# Shaping a nanobody against a carboxypeptidase-like regulatory domain-containing protein

The target, a carboxypeptidase-like regulatory domain-containing protein from Ekhidna sp., or possibly one domain of it: MRILTVLAVLFIGSALNQTADAQLLPTKLRVTVIDGLGNFVEGATVSIYENEADYRASENAVSTMTTDKKGRVTFKDVKPVSYYIEATFDGKNNNGEGVMTSELSEGKINKVNTVIE

The starting nanobody: QVQLVESGGGLVQAGGSLKVSCAASGRTILTYYMAWFRQAPGKEREFVSGIDVNGDTEYADSVKGRFTISRDNTKNTVSLQMDSLKPEDTAVYYCAAAGFYSGGVSGPEEYDYWGQGTQVTVSS

A model of the two together, with the target as the first chain:
Amino acid sequence: MRILTVLAVLFIGSALNQTADAQLLPTKLRVTVIDGLGNFVEGATVSIYENEADYRASENAVSTMTTDKKGRVTFKDVKPVSYYIEATFDGKNNNGEGVMTSELSEGKINKVNTVIE
Amino acid sequence: QVQLVESGGGLVQAGGSLKVSCAASGRTILTYYMAWFRQAPGKEREFVSGIDVNGDTEYADSVKGRFTISRDNTKNTVSLQMDSLKPEDTAVYYCAAAGFYSGGVSGPEEYDYWGQGTQVTVSS
Repeated sequence: MRILTVLAVLFIGSALNQTADAQLLPTKLRVTVIDGLGNFVEGATVSIYENEADYRASENAVSTMTTDKKGRVTFKDVKPVSYYIEATFDGKNNNGEGVMTSELSEGKINKVNTVIE
Repeated sequence: QVQLVESGGGLVQAGGSLKVSCAASGRTILTYYMAWFRQAPGKEREFVSGIDVNGDTEYADSVKGRFTISRDNTKNTVSLQMDSLKPEDTAVYYCAAAGFYSGGVSGPEEYDYWGQGTQVTVSS
């Protein structure tokens, strides 16, 4: 749900709640990958998809990254929409229990966690 | 899918303490943001407290300093210790789980799974 406020100094457009502010923040999605024992999984491949068909086919990923020592990746310039998440490591995956996020909050770091088994 | 069952509710005098617990089954809560909400008669369900997978906590202003949320991933439970209880804390307390969150976790629509609730009644 969006709250629209019209306050514009240098902004010309159709957004009702946009304010003239000093910055525009990118929308980010952080994914943390853990195993079935609760350990962070370094080196997991994480792909995100905008629709179910691409997710089920493992095709046309919006972006693909590899998790760091804390099991994390951050997708830095994503749309404020829902995503499907596929994570794989060492022959294991999050296996159709793939996380479909809610619509991402614009300009925030959106966080989700998944389990590889 | 996750099933959530609350327990530990009851009647307690003002100034007293009570601990409510939420047992999860079907799947581990390792990847879920876990929260407590409450609903008093005639009011909307409101956020009380939450805890993320890293153990970071949030509290509604009305309960800060009095309530403590905790999670035990080994027992697949989340608990809410409620101290210095007031009559205004009287409500049905609900456990909720979200597999996704954006830091604004106070909205009930963010949560995928809910328990049936446990009644907490604080008498004067």

The site combines strands and loops of the target. The strands supply Arg30, Thr32, Ile34, Arg72, Val115 and the stretch from Ile109 to Asn113, which includes Lys111. The loops add hydrophobic Phe40 and Leu104, basic Lys70 and Lys108, and acidic Glu97 and Glu117. Numbering runs sequentially along each chain, without an antibody scheme.

All structures and binding effects here are computed, and experiments would be needed to confirm them. Each variant is built on the best design so far and compared with it. At first that is the starting nanobody, which has no reliable predicted position on the target.

## CDR3 and the strand around target Lys111

The first variant carries Ser102Asp in CDR3, where the original serine has no assignable contacts. It ranks lower than the start and is set aside. Its placement is just as uncertain, so there is no structural explanation.

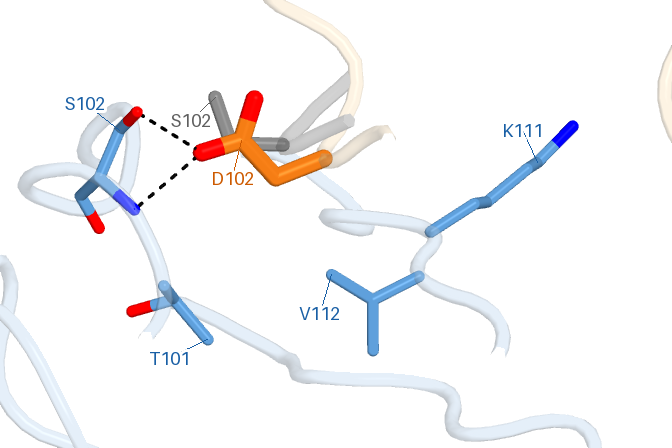
Ser102Asp near target Thr101, Ser102, Lys111 and Val112, with the old binder overlaid on the new pose, the old side chain gray, the new one orange and target residues blue. Only one of the repeated predictions is pictured each time, with dashes for its possible hydrogen bonds; the text counts only contacts that most of the models share.

Tyr32Asn/Gly103Asp changes CDR1 and CDR3 together, again with no earlier contacts to consult. This variant ranks far higher and becomes the best design so far. The nanobody now adopts a defined pose, in which its Asp103 forms a salt bridge with target Lys111 and its Asn32 grazes target Glu97 and Asn113. The charge pair may anchor CDR3, and removing the bulky tyrosine may let CDR1 approach, but the two effects cannot be separated.

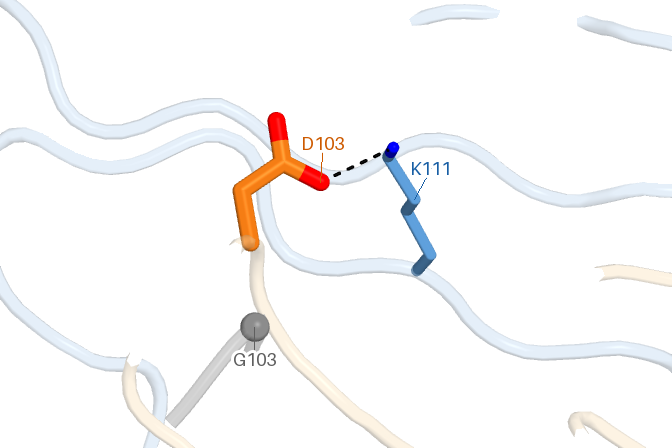
Gly103Asp beside target Lys111.

Tyr101Ile replaces a residue that lies against target Lys111 and shares a backbone hydrogen bond with it. The variant underperforms in silico. Ile101 keeps the hydrogen bond but loses the packing, and binder Val53 leaves target Ile34, although binder Ser102 gains a hydrogen bond to target Ser105. A flat ring probably suits the lysine's long hydrocarbon stem better than a short, branched side chain does.

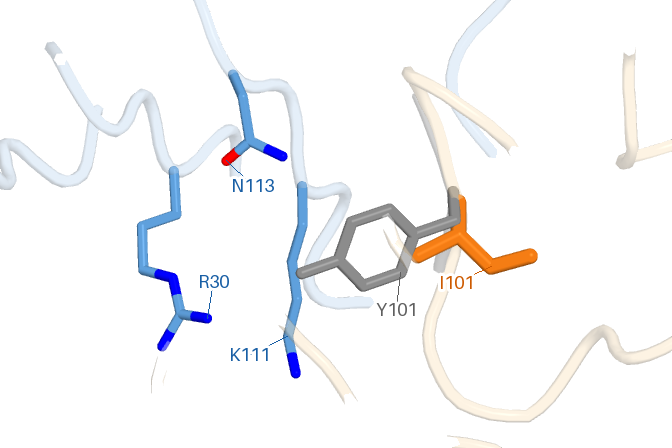
Tyr101Ile with target Arg30, Lys111 and Asn113.

In Ser102Leu/Val105Tyr, the outgoing serine rests on target Asn110 and the valine only brushes target Lys108. The pair ranks far worse, and no dependable pose remains. Both side chains grow, so crowding is plausible, though either could be responsible.

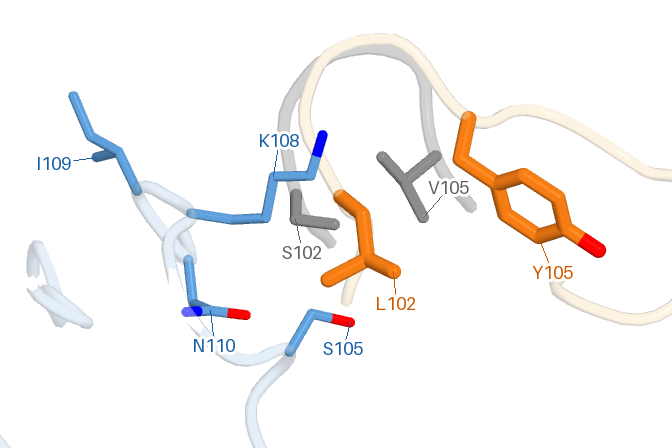
Ser102Leu/Val105Tyr with target Ser105, Lys108, Ile109 and Asn110.

Phe100Leu alters a ring that nestles against target Thr101, Ser102, Leu104 and Asn110. This single replacement ranks far lower, and the nanobody can no longer be placed with confidence. Leucine is also hydrophobic, which suggests that the patch needs the breadth and shape of phenylalanine.

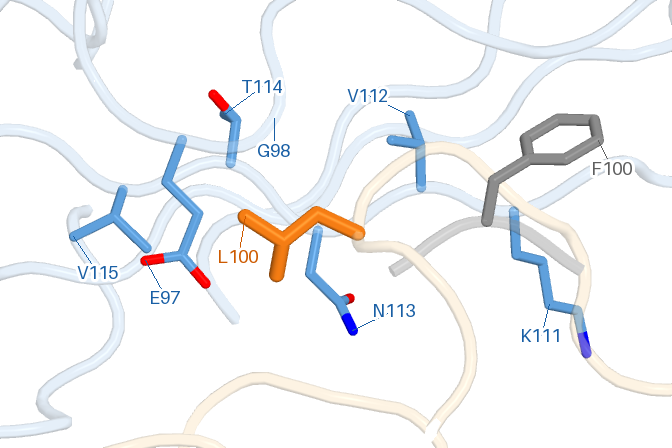
Phe100Leu overlaid on the earlier pose, with target Glu97, Gly98 and Lys111 through Val115.

## The edge of CDR2 and the center of CDR3

Glu58Asp shortens a CDR2 side chain that has no lasting contact with the target. The ranking is essentially unchanged, and Glu58 stays for now. Aspartate finds no steady partner either, consistent with a position outside the interface.

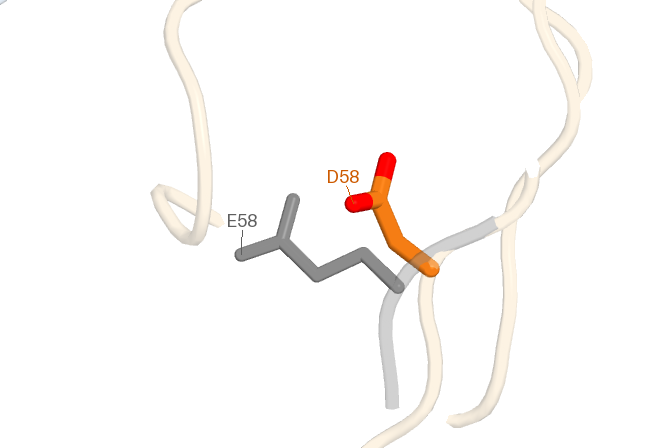
Glu58Asp, with no target residue near enough to draw.

Phe100Leu/Ser102Thr changes both the ring beside target Leu104 and the serine on target Asn110. It ranks far worse than the best design so far, with no settled pose. Because Phe100Leu alone does the same, the result says little about threonine.

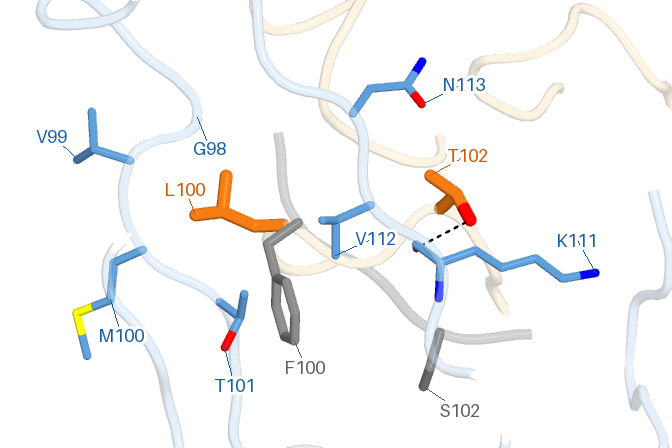
Phe100Leu/Ser102Thr with target Gly98 through Thr101 and Lys111 through Asn113.

Leu30Phe/Phe100Tyr enlarges a CDR1 leucine that touches target Gly38 and adds a hydroxyl to the same CDR3 ring. The variant underperforms by a wide margin, and its docking becomes uncertain. The hydroxyl may be hard to accommodate, or Phe30 may be too large for its place.

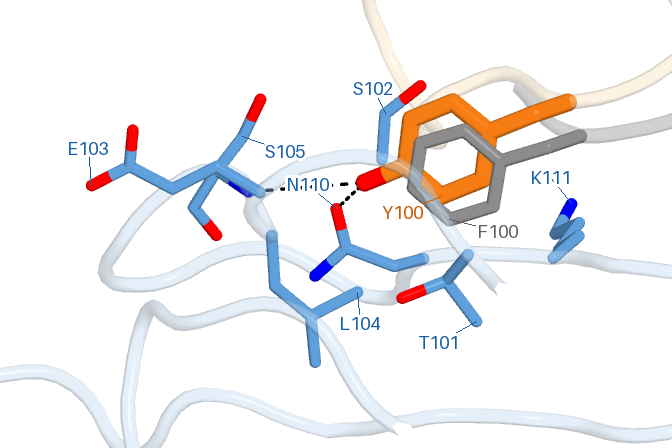
Phe100Tyr with target Thr101 through Ser105, Asn110 and Lys111.

Ser102Thr now comes alone, adding a methyl group to the residue that meets target Asn110. It ranks higher and is carried forward. Thr102 packs against target Lys108, while binder Asp52 loses a salt bridge to target Arg30. Threonine may offer a little more packing surface while remaining small and polar. Its result also points to Leu100 as the liability in their earlier pairing.

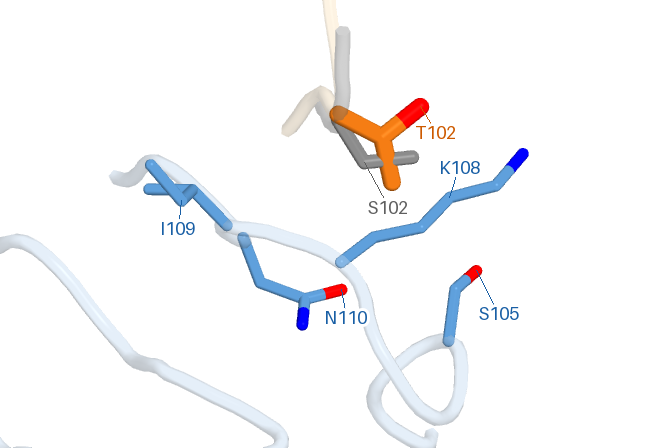
Ser102Thr with target Ser105, Lys108, Ile109 and Asn110.

## Charged and aromatic contacts in CDR1 and CDR3

Arg27Tyr/Thr102Ile replaces a CDR1 arginine that forms salt bridges with target Glu97 and Glu117, along with the threonine on target Lys108. The result ranks far lower and lacks a trustworthy pose. Tyrosine cannot supply the positive charge that suits those glutamates, a likely cost, but isoleucine may contribute too.

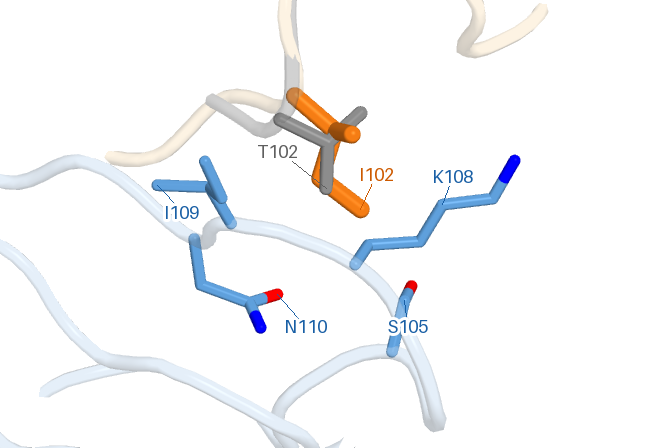
Thr102Ile with target Ser105, Lys108, Ile109 and Asn110.

Phe100Lys/Tyr101Ile exchanges the neighboring rings that lie on the target's Leu104 patch and Lys111. It ranks far worse, and the predicted complex loses definition. This agrees with the single replacements, in which giving up either ring is costly, although lysine's own effect is not isolated.

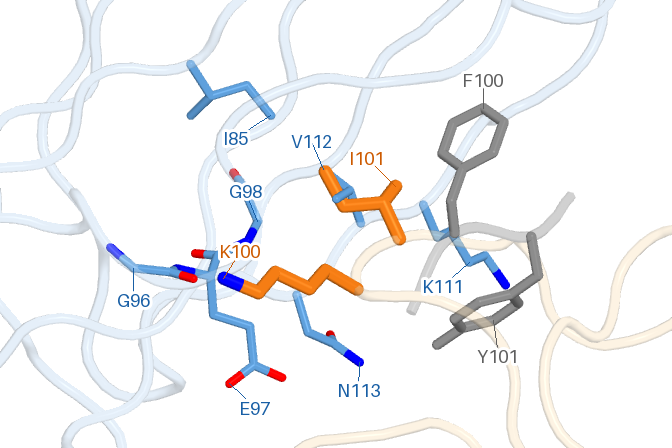
Phe100Lys/Tyr101Ile overlaid on the earlier pose, with target residues including Glu97, Lys111 and Asn113.

## CDR2 and neighboring CDR1

Asn54Glu puts an acid where the binder's asparagine packs against target Phe40 and Arg72. The variant ranks about the same and is not kept. Glu54 still touches Phe40 and forms a salt bridge with Arg72, but binder Asp52 loses its own bridge to that arginine. One charge pair seems simply to substitute for another.

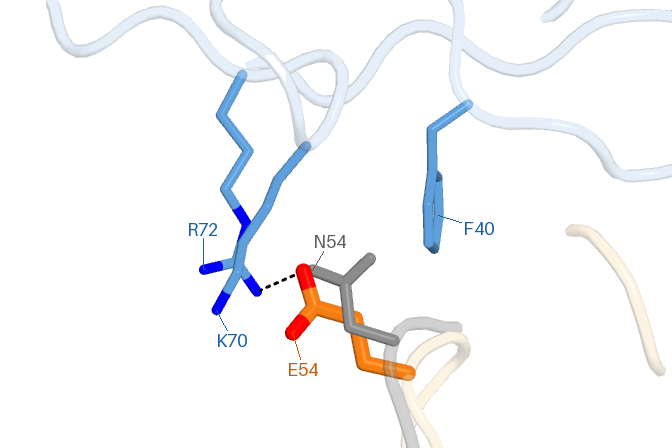
Asn54Glu with target Phe40, Lys70 and Arg72.

Tyr33Leu changes a CDR1 residue in only glancing contact with target Asn113. It ranks lower. Leu33 has no steady partner, binder Thr31 loses its hydrogen bond to target Glu97 and its packing with Val115, and binder Asp52 loses its bridge to target Arg72. The tyrosine may therefore matter indirectly, by holding nearby residues in position.

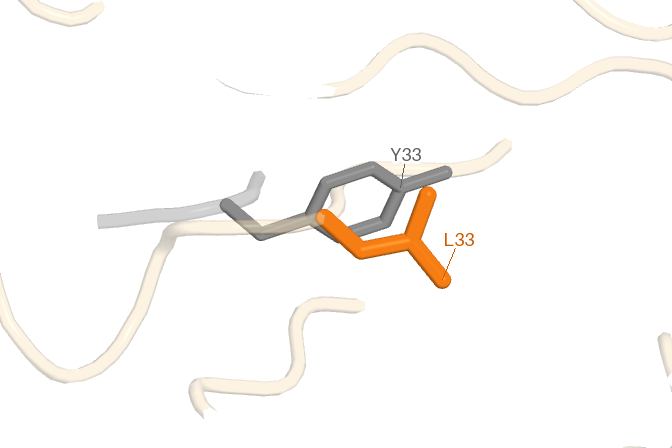
Tyr33Leu, with no target residue within drawing range.

Val53Ile lengthens a CDR2 side chain that sits on target Ile34 and Asn113. The ranking holds about level, so valine stays. Ile53 contacts target Thr32, Phe40 and Asn113, while the bridge from binder Asp52 to target Arg72 disappears. The gains and losses may roughly cancel.

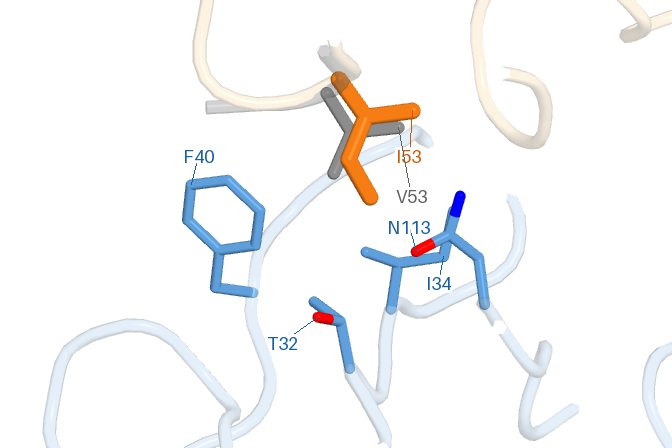
Val53Ile with target Thr32, Ile34, Phe40 and Asn113.

Arg27Ser/Tyr33Thr shrinks both the arginine paired with target Glu97 and Glu117 and the tyrosine near target Asn113. This variant underperforms heavily in silico and cannot be reliably placed. Lost charge pairing and lost support for the loops could both contribute. Arg27 is again changed with a partner, so its importance remains an inference.

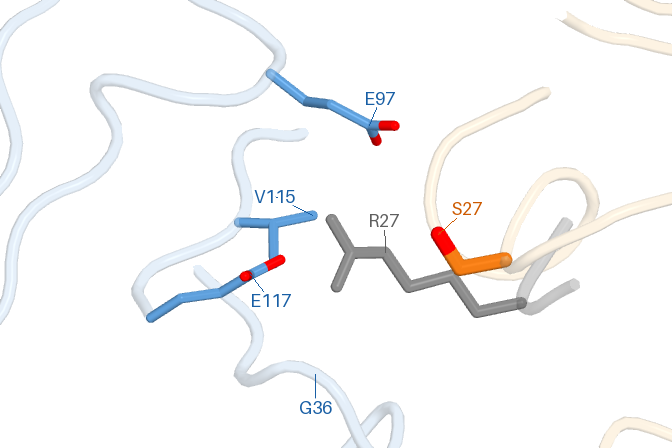
Arg27Ser with target Gly36, Glu97, Val115 and Glu117.

Asp56Lys reverses the charge of a CDR2 residue that forms a salt bridge with target Arg72. It ranks far lower, leaving no convincing pose. The likely reason is that an attraction becomes a repulsion beside the target's basic Lys70 and Arg72.

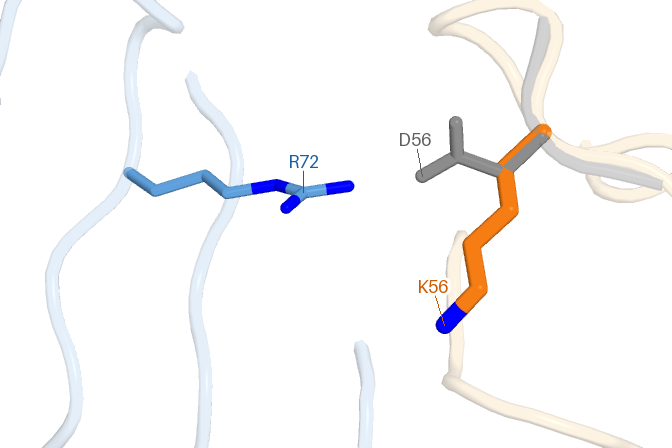
Asp56Lys overlaid on the earlier pose, with target Arg72.

Asn54Val/Glu58Asp revisits the asparagine on target Phe40 and Arg72 and the glutamate with no steady contact. It outperforms the best design so far, and both replacements are carried forward. Val54 lies against target Phe40, Asp58 remains unengaged, and binder Asp56 gains a salt bridge to target Lys70. In CDR1, Leu30 leaves target Gly38, and Thr31 loses its contacts with target Glu97 and Val115.

Since Glu58Asp alone is neutral in an earlier design, valine is the likelier source of the gain. A compact hydrophobic group may suit the target's Phe40 while leaving the nearby basic residues to the binder's aspartates.

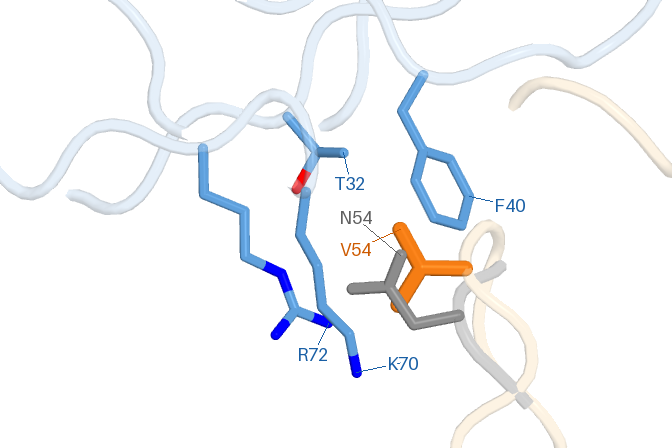
Asn54Val with target Thr32, Phe40, Lys70 and Arg72.

## The start of CDR3

Gly99Arg/Tyr101Ile replaces a glycine that skims target Lys111, Val112 and Asn113, together with the tyrosine on Lys111. The variant ranks far worse and is dropped. Arg99 lightly touches target Gly98 and Val112, and Ile101 retains both the backbone hydrogen bond and the packing with Lys111. Binder Phe100 even gains contact with target Val112, while binder Asp103 adds a backbone hydrogen bond to target Ile109 and packing against Lys111.

These contacts do not explain the result. Tyr101Ile alone costs less in an earlier design, so the large, charged Arg99 may add a penalty.

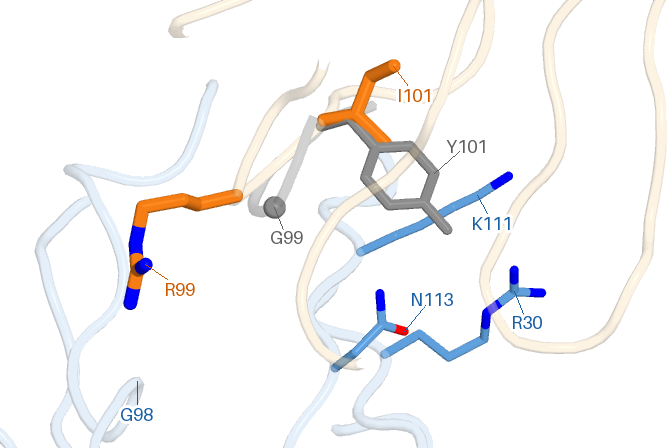
Gly99Arg/Tyr101Ile with target Arg30, Gly98, Lys111 and Asn113.

## The whole interface

The best design overall carries Tyr32Asn/Asn54Val/Glu58Asp/Ser102Thr/Gly103Asp. It ranks far higher than the start, and its interface is predicted with moderate confidence.

Its sequence: QVQLVESGGGLVQAGGSLKVSCAASGRTILTNYMAWFRQAPGKEREFVSGIDVVGDTDYADSVKGRFTISRDNTKNTVSLQMDSLKPEDTAVYYCAAAGFYTDGVSGPEEYDYWGQGTQVTVSS

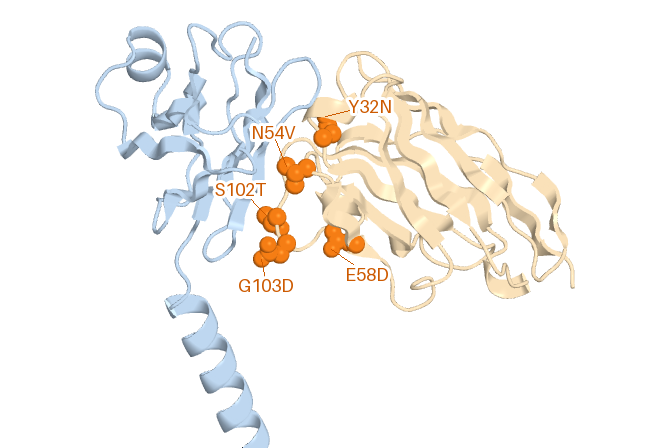
The final complex, with the target pale blue, the binder pale orange and side chains that differ from the start shown as orange spheres.

In CDR3, the predictions favor phenylalanine at 100 for the target's Leu104 patch, tyrosine at 101 along target Lys111, and a small, polar threonine at 102 against target Lys108 and Asn110. Aspartate at 103, introduced together with Asn32, complements the charge of Lys111.

In CDR2, they favor compact hydrophobic residues at 53, facing target Thr32 and Asn113, and at 54, facing Phe40. Acids at 52 and especially 56 meet the target's basic patch at Lys70 and Arg72. In CDR1, the favored design keeps Arg27 for target Glu97 and Glu117, a backbone hydrogen bond between Thr31 and target Asn113, and Tyr33 as probable support.

The predictions argue against a positive charge at binder position 56 and against aliphatic substitutes for the rings at 33, 100 and 101. Less directly, the paired replacements caution against removing Arg27 or adding much bulk at 99, 102 or 105.